User: What is the target, and where does the nanobody sit on it?

Target sequence: MPEFRFRTAQRPDIHPLELVVQSVVGDSLEVLSTHLQTVHESQVVLIARIKAIDEKVKRWQSQAEIDTDVKAMEERLSLVKKRLMVLLDRLDVIEARVKRQMVT

Starting nanobody: QVQLVESGGGLVQAGGSLRLSCAASGFTVSAYLMRWYRQAPGKEREWVAAIFPGSDDTYYADSVKGRFTISRDNAKNTVYLQMNSLKPEDTAVYYCNVIAAVAGARAGFYWGQGTQVTVSA

A model of the two together, with the target as the first chain:
Amino acid sequence: MPEFRFRTAQRPDIHPLELVVQSVVGDSLEVLSTHLQTVHESQVVLIARIKAIDEKVKRWQSQAEIDTDVKAMEERLSLVKKRLMVLLDRLDVIEARVKRQMVT
Amino acid sequence: QVQLVESGGGLVQAGGSLRLSCAASGFTVSAYLMRWYRQAPGKEREWVAAIFPGSDDTYYADSVKGRFTISRDNAKNTVYLQMNSLKPEDTAVYYCNVIAAVAGARAGFYWGQGTQVTVSA
């Protein structure tokens, strides 16, 4: 039971520097959590902008037979969507790690 | 309030099919990026499929490509995952996911409770 912790009578003599370190770590995790919220908001905005561009591209396709420029734009949009999927997956992993540390 | 409720899971033999549903409330599924994830016991959650708003472009993890199909029904505000040619390694709890910022709610990832899929040999 002392393997990862020193318990009961072993904790009453916490050094003042340990208390300062614990407070700084807690404050840093709160700042990271706030930044994650801002990143979530930016990703929602990005997805909304991608939706708007997709709708414009579809409108261009239905109005004109401009095959080269529209196809190039669709390919670029596909790459952006794939990259966004990777970033969202990484964001989920980072958020899970931050939440675990904030609990412990 | 953003809520997601998955259903349609169950026990199925290898080679079989299942259709999962994700009923959404508090937002319109056609306006957001909707995703399916799964988590096998002792493993991290892994991404399975996504459907983009506007274009309805769909994307799949390599492990399910050609076997799984994500779709949505805007009238029912529901996202589906059709799973064909199921394998024992598809056994997991399946989760529906959205990243959303709706009025009065915190921006972020929202998840359902999940639905269990078990594929027997």
């Amino acid at each position: 039971m002392p393997e990862f912790r020193f318990r009961t009578a072993q904790r009453p003599d916490i050094h003042p520097l340990e208390l300062v370190v614990q407070s700084v770590v807690g404050d840093s995790l709160e700042v990271l959590s706030t930044h994650l919220q801002t990143v979530h908001e930016s990703q929602v905005v990005l997805i909304a902008r991608i939706k708007a561009i997709d709708e414009k591209v579809k409108r261009w396709q239905s109005q004109a037979e401009i095959d080269t420029d529209v196809k190039a734009m669709e390919e670029r949009l596909s790459l952006v969507k794939k990259r966004l999927m990777v970033l969202l997956d990484r964001l989920d992993v980072i958020e899970a790690r931050v939440k675990r540390q904030m609990v412990t | 309030q953003v809520q997601l409720v998955e259903s349609g899971g169950g026990l199925v033999q290898a080679g079989g099919s299942l259709r999962l549903s994700c009923a959404a409330s508090g937002f319109t599924v056609s306006a957001y990026l909707m995703r399916w994830y799964r988590q096998a016991p002792g493993k991290e959650r892994e991404w399975v499929a996504a459907i983009f708003p506007g274009s309805d472009d769909t994307y799949y993890a390599d492990s399910v490509k050609g076997r799984f199909t994500i779709s949505r029904d805007n009238a029912k505000n529901t996202v589906y995952l059709q799973m064909n040619s199921l394998k024992p390694e598809d056994t997991a709890v399946y989760y529906c996911n959205v990243i959303a910022a709706v009025a009065g709610a915190r921006a972020g990832f929202y998840w359902g409770q999940g639905t269990q899929v078990t594929v027997s040999a």

Expert: The target is CNL1, a subunit of biogenesis of lysosome-related organelles complex 1, from Cyberlindnera. The site is a helical surface where hydrophobic Ile47, Met85 and Leu88 lie among charged residues such as Lys81, Asp89 and Asp92. All structures and effects here come from computation, not experiment. Residues are numbered sequentially along each chain, not by an antibody scheme.

User: The first step is Tyr59→Glu in the nanobody's CDR2. What happens?

Expert: Tyr59 rests against the target's Lys81 and Lys82. The mutant ranks worse than the parent, meaning the best design so far, and has no reliable pose. Glutamate might seem to suit two lysines, but their long hydrocarbon stems may prefer a ring.

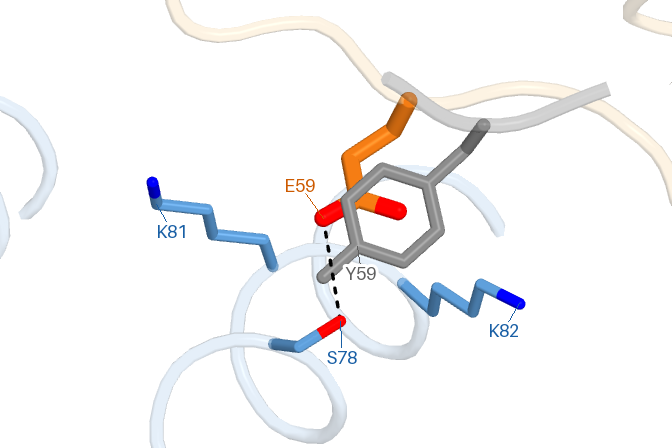
Tyr59→Glu, with the old side chain in gray, the new one in orange, and target Ser78, Lys81 and Lys82 in blue. Throughout, dashed lines are the polar contacts of just the one model drawn; the discussion ignores those that don't recur across predictions.

User: What about Ile99→Leu in CDR3?

Expert: Ile99 touches target His40 and Gln43. The mutant ranks about the same, so the parent stays. Leucine keeps both contacts and adds target Val44, but other shifts, including a lost salt bridge from binder Arg45 to target Asp92, may offset that.

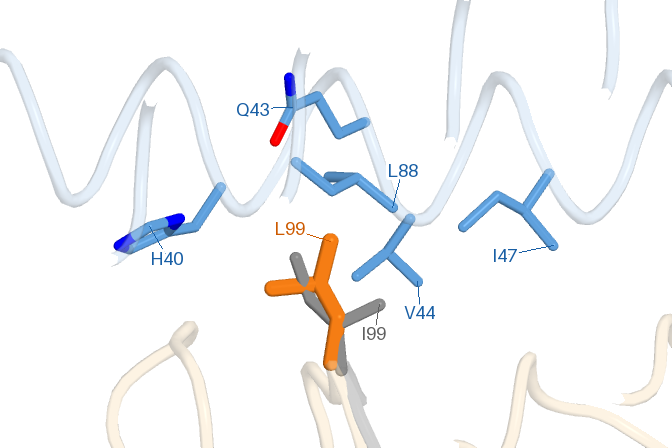
Ile99→Leu beside target His40, Gln43 and Val44.

User: And Gly54→Arg + Arg106→Lys?

Expert: Gly54 in CDR2 grazes target Lys51 and Glu55, while Arg106 in CDR3 hydrogen-bonds to target Gln37. The pair is computed to be unfavorable and is dropped. No dependable pose emerges, and either mutation could be responsible.

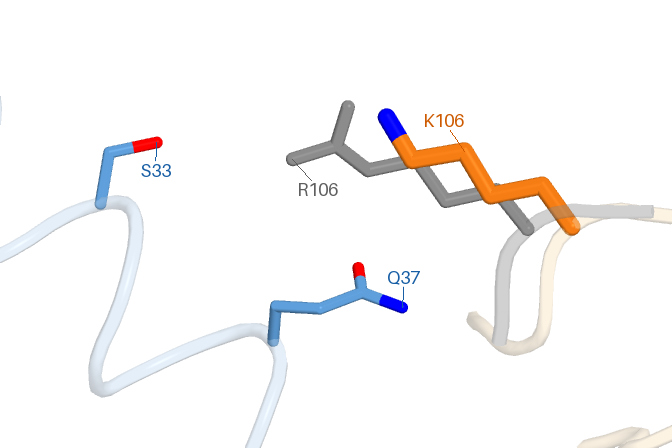
Arg106→Lys, overlaid on the parent's pose, near target Ser33 and Gln37.

User: What does Tyr59→Phe + Ile99→Tyr do?

Expert: Tyr59 lies along target Lys81 and Lys82, and Ile99 against His40 and Gln43. Together the mutations are expected to enhance affinity, and this design becomes the parent. Phe59 keeps both lysines and adds target Met85. Tyr99 retains the old contacts, hydrogen-bonds to His40 and reaches target Val44, Ile47 and Leu88. Binder Arg35 also gains a salt bridge to target Asp89. The larger ring at 99 plausibly fills hydrophobic space, though this step cannot divide the credit.

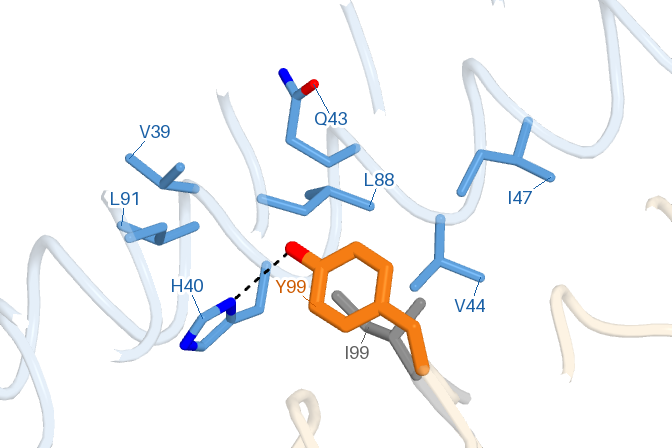
Ile99→Tyr among target His40, Gln43, Val44, Ile47 and Leu88.

User: How does Phe109→Tyr fare?

Expert: This CDR3 ring contacts target His40, Leu88, Leu91 and Asp92. The mutant is a poorer predicted binder, so Phe109 stays. Its placement is uncertain, but burying a hydroxyl beside two leucines may be costly.

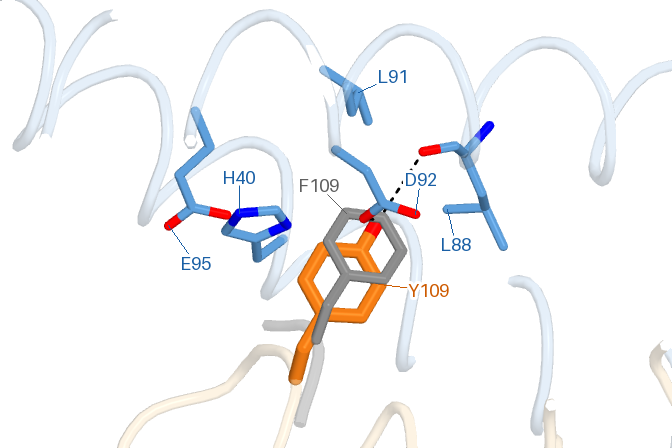
Phe109→Tyr with target His40, Leu88, Leu91 and Asp92.

User: What about Ala50→Leu + Asp57→Arg in CDR2?

Expert: Ala50 lightly brushes target Met85. Asp57 forms a salt bridge with target Lys81, although it also lies near the like-charged Asp54. The pair ranks far worse, with no credible pose. Arginine may repel Lys81 and leucine may crowd Met85, but the effects cannot be separated.

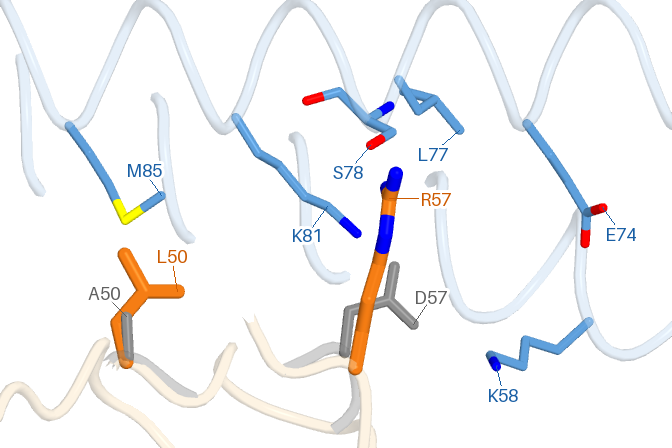
Ala50→Leu + Asp57→Arg, overlaid on the parent's pose, near target Lys58, Lys81 and Met85.

User: What happens with Arg35→Gly in CDR1?

Expert: Arg35 pairs with target Asp89. By the model, the mutant is far less likely to bind, and it cannot be placed reliably. Glycine gives up the salt bridge, but it also makes the backbone more flexible, so charge need not be the cause.

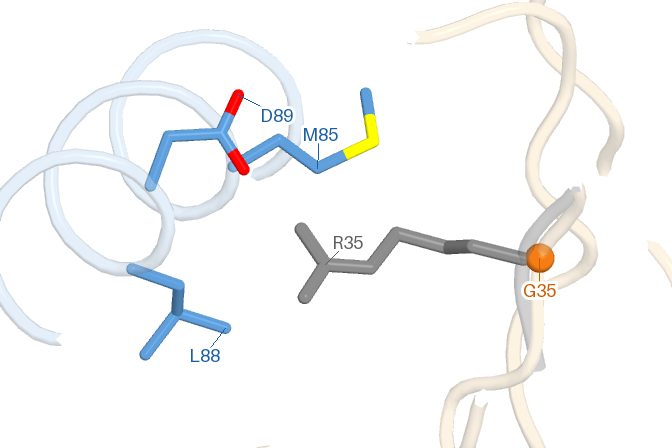
Arg35→Gly, overlaid on the parent's pose, near target Met85, Leu88 and Asp89.

User: And Arg35→Leu?

Expert: The parent still has Arg35 bridging to target Asp89. Leucine is computed to be strongly unfavorable, again without a trustworthy pose. A branched, nonpolar side chain may fit poorly beside that carboxylate.

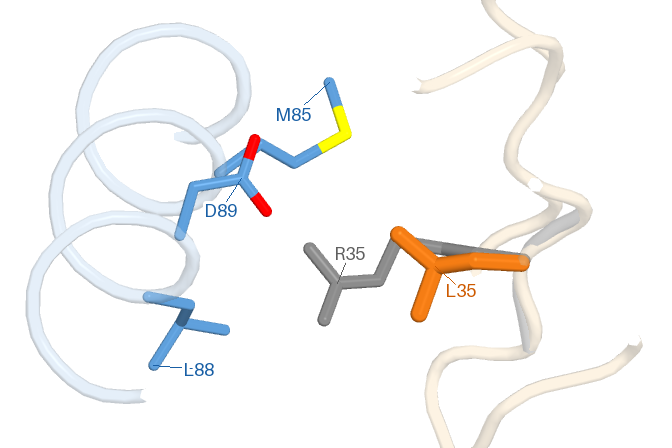
Arg35→Leu, overlaid on the parent's pose, near target Met85, Leu88 and Asp89.

User: What does Phe52→Ile do?

Expert: Phe52 in CDR2 nestles against target Lys81, Leu84 and Met85. The mutation is expected to reduce affinity greatly and is discarded. No clear pose results, but the shorter, branched isoleucine probably cannot replace the ring's broad surface.

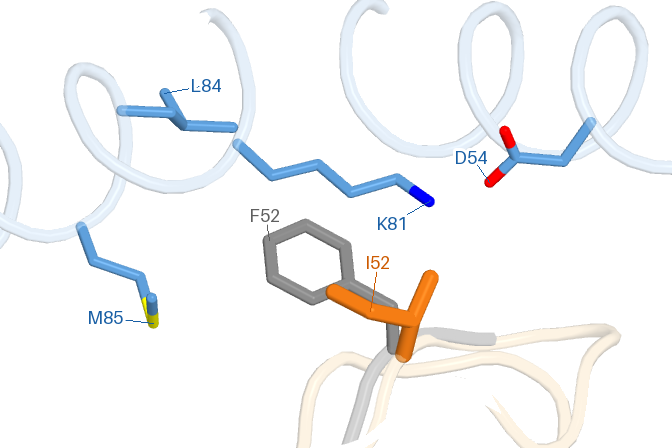
Phe52→Ile, overlaid on the parent's pose, near target Lys81, Leu84 and Met85.

User: How about Ser55→Asn?

Expert: Ser55 in CDR2 hydrogen-bonds to target Asp54 and Lys81. Predicted affinity is essentially unchanged, so serine stays. Asparagine keeps the bond to Lys81 and touches Asp54 without bonding to it, which suggests that the Asp54 bond is dispensable.

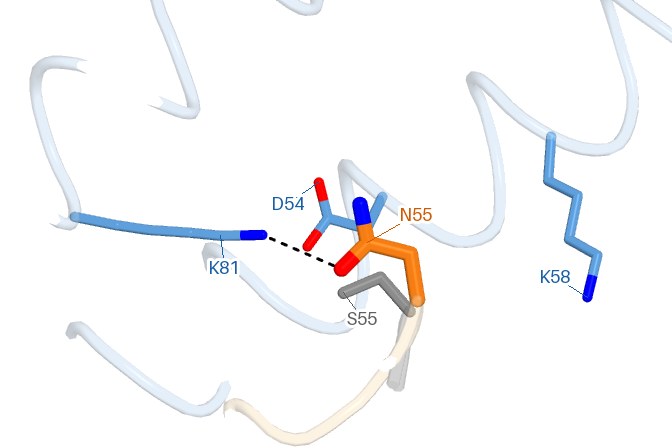
Ser55→Asn with target Asp54, Lys58 and Lys81.

User: And Ser30→Tyr + Phe52→Tyr?

Expert: Ser30 in CDR1 only just reaches target Lys51, while Phe52 sits on Lys81, Leu84 and Met85. This is a far poorer predicted binder, with no settled pose. A hydroxyl at 52 may be unwelcome in that hydrophobic patch, though bulk at 30 could also contribute.

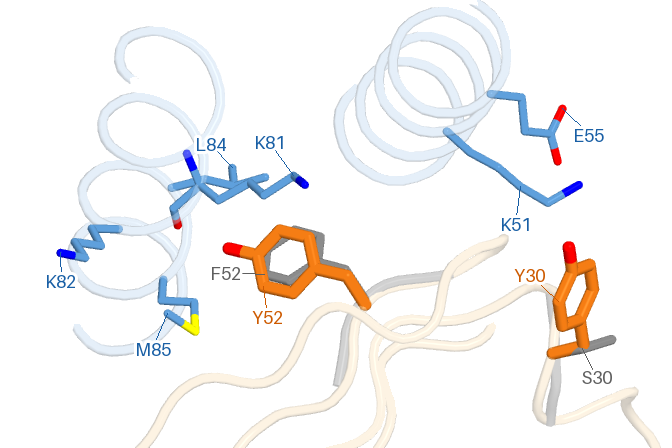
Ser30→Tyr + Phe52→Tyr, overlaid on the parent's pose, near target Lys51, Lys81, Leu84 and Met85.

User: What about Gly54→Asp?

Expert: Gly54 makes only glancing contact with target Lys51 and Glu55. The mutant ranks far worse and yields no reliable complex. Those faint contacts do not explain such a loss, although the loop may need glycine's flexibility, or Glu55 may repel the new charge.

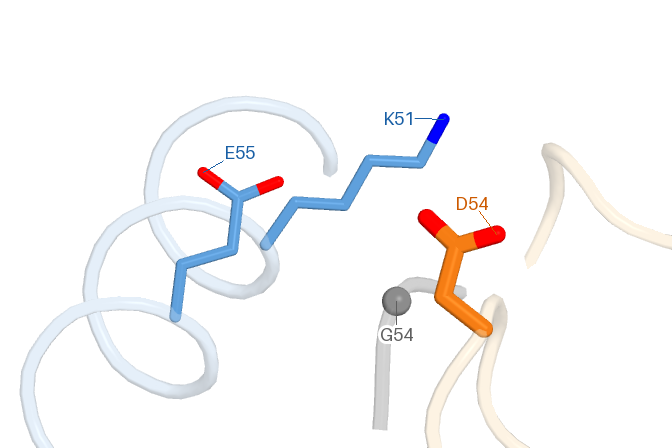
Gly54→Asp beside target Lys51 and Glu55.

User: How does Phe52→Trp fare?

Expert: Phe52 still contacts target Lys81, Leu84 and Met85. The mutant is a better predicted binder and becomes the parent. Tryptophan keeps Lys81 and Met85 and extends to target Ile47 and Ile50, so its larger ring probably spans the two helical stretches more fully. Elsewhere, binder Leu33 gains contact with Met85 as Trp47 loses it, Phe59 reaches target Ser78, and Ser55 loses its bond to Lys81.

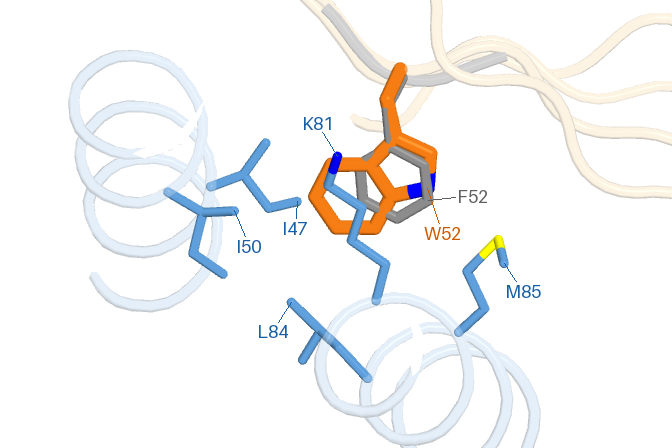
Phe52→Trp among target Ile47, Ile50, Lys81, Leu84 and Met85.

User: What happens with Arg35→Ser?

Expert: Arg35 holds its salt bridge to target Asp89. By the model, the mutant is more likely to bind, and it is the new parent. Ser35 merely skims target Met85. Binder Tyr37 loses its hydrogen bond to Asp89, and binder Tyr32 its contact with Val44. However, framework Glu44 now touches target Val93 and forms salt bridges with Arg97 and Arg100. A small polar residue may let the nanobody settle differently, without glycine's looseness or leucine's greasy bulk. Serine's own contacts do not explain the gain.

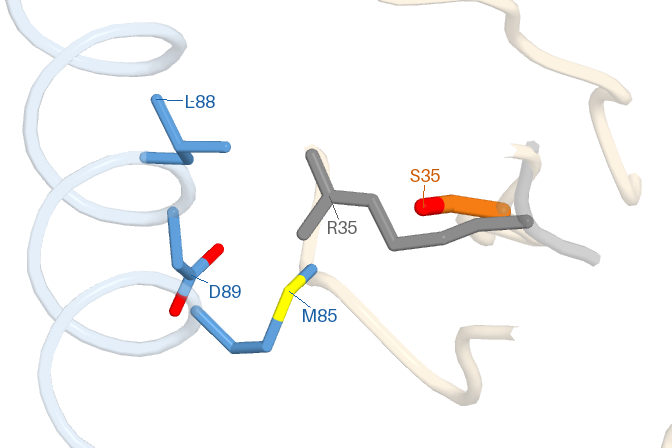
Arg35→Ser near target Met85, Leu88 and Asp89.

User: And Trp52→Tyr?

Expert: In this parent, Trp52 touches target Ile47, Ile50, Lys81, Leu84 and Met85. Tyrosine is computed to be highly unfavorable, so tryptophan stays. The pose is unresolved, but a smaller ring with a polar tip probably suits this patch badly, in keeping with the earlier pair containing Tyr52.

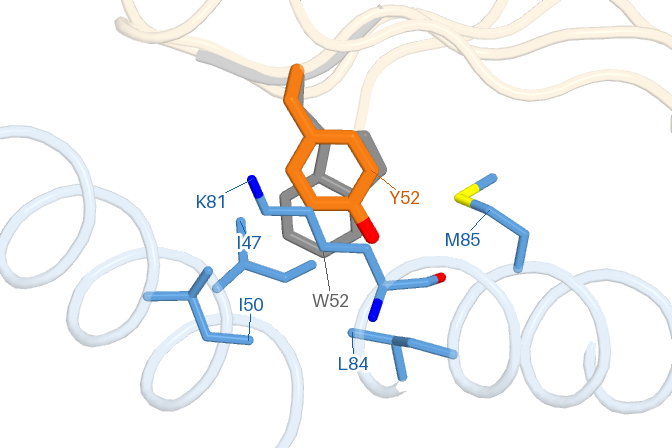
Trp52→Tyr, overlaid on the parent's pose, near target Ile47, Ile50, Lys81, Leu84 and Met85.

User: What does Phe59→Leu do?

Expert: Phe59 lies across target Ser78, Lys81 and Lys82. Leucine is expected to reduce affinity sharply and gives no convincing pose. Taken with the glutamate result, this suggests that the position needs a flat ring, and that hydrophobicity alone is not enough.

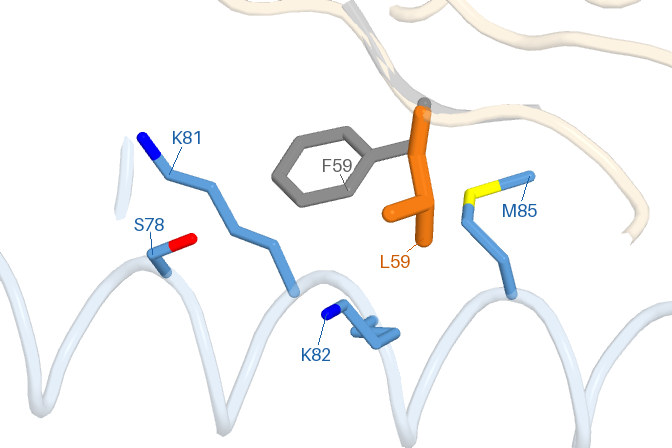
Phe59→Leu, overlaid on the parent's pose, near target Ser78, Lys81 and Lys82.

User: How about Arg106→Asn?

Expert: Arg106 leans on target Gln37 and hydrogen-bonds to it. The mutant ranks about level with the parent, which is kept. Asparagine retains the contact without the bond, so that bond probably contributes little.

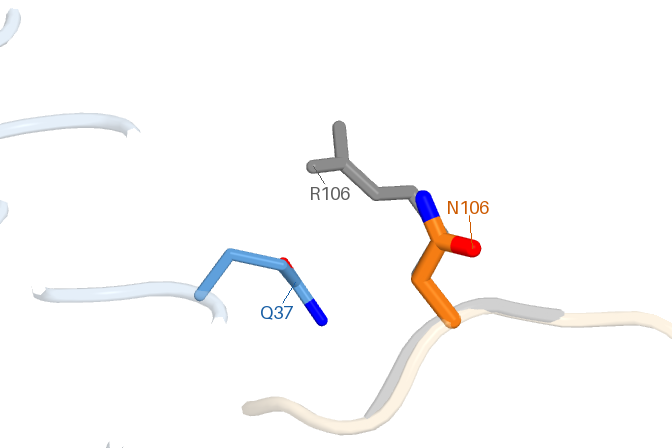
Arg106→Asn beside target Gln37.

User: Which design comes out best overall?

Expert: The one carrying Arg35→Ser + Phe52→Trp + Tyr59→Phe + Ile99→Tyr. It ranks far better than the start, and its interface is predicted with confidence.

Final nanobody: QVQLVESGGGLVQAGGSLRLSCAASGFTVSAYLMSWYRQAPGKEREWVAAIWPGSDDTFYADSVKGRFTISRDNAKNTVYLQMNSLKPEDTAVYYCNVYAAVAGARAGFYWGQGTQVTVSA

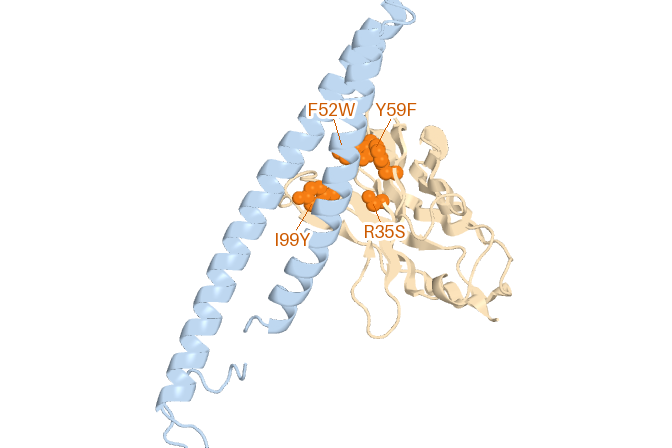
The final complex, with the target in pale blue, the binder in pale orange, and side chains that differ from the start as orange spheres.

User: So what does this target want from a binder?

Expert: The predictions favor aromatic side chains over its hydrophobic surface. On the binder, that means tryptophan at 52 spanning target Ile47 and Met85, tyrosine at 99 reaching from target His40 to Leu88, a ring at 59 along target Lys81 and Lys82, and phenylalanine at 109 against target Leu88 and Leu91. The choices at 59 and 99 show their predicted gain only as a pair.

Complementary charges surround this core in the model: binder Asp57 with target Lys81, Arg45 with target Asp92, and Glu44 with target Arg97 and Arg100. Serine is favored at binder position 35 and glycine at 54, while 55 and 106 tolerate asparagine.

The predictions disfavor tyrosine at 52 or 109, isoleucine at 52, leucine or glutamate at 59, aspartate at 54, glycine or leucine at 35, and added bulk at 50 combined with charge reversal at 57.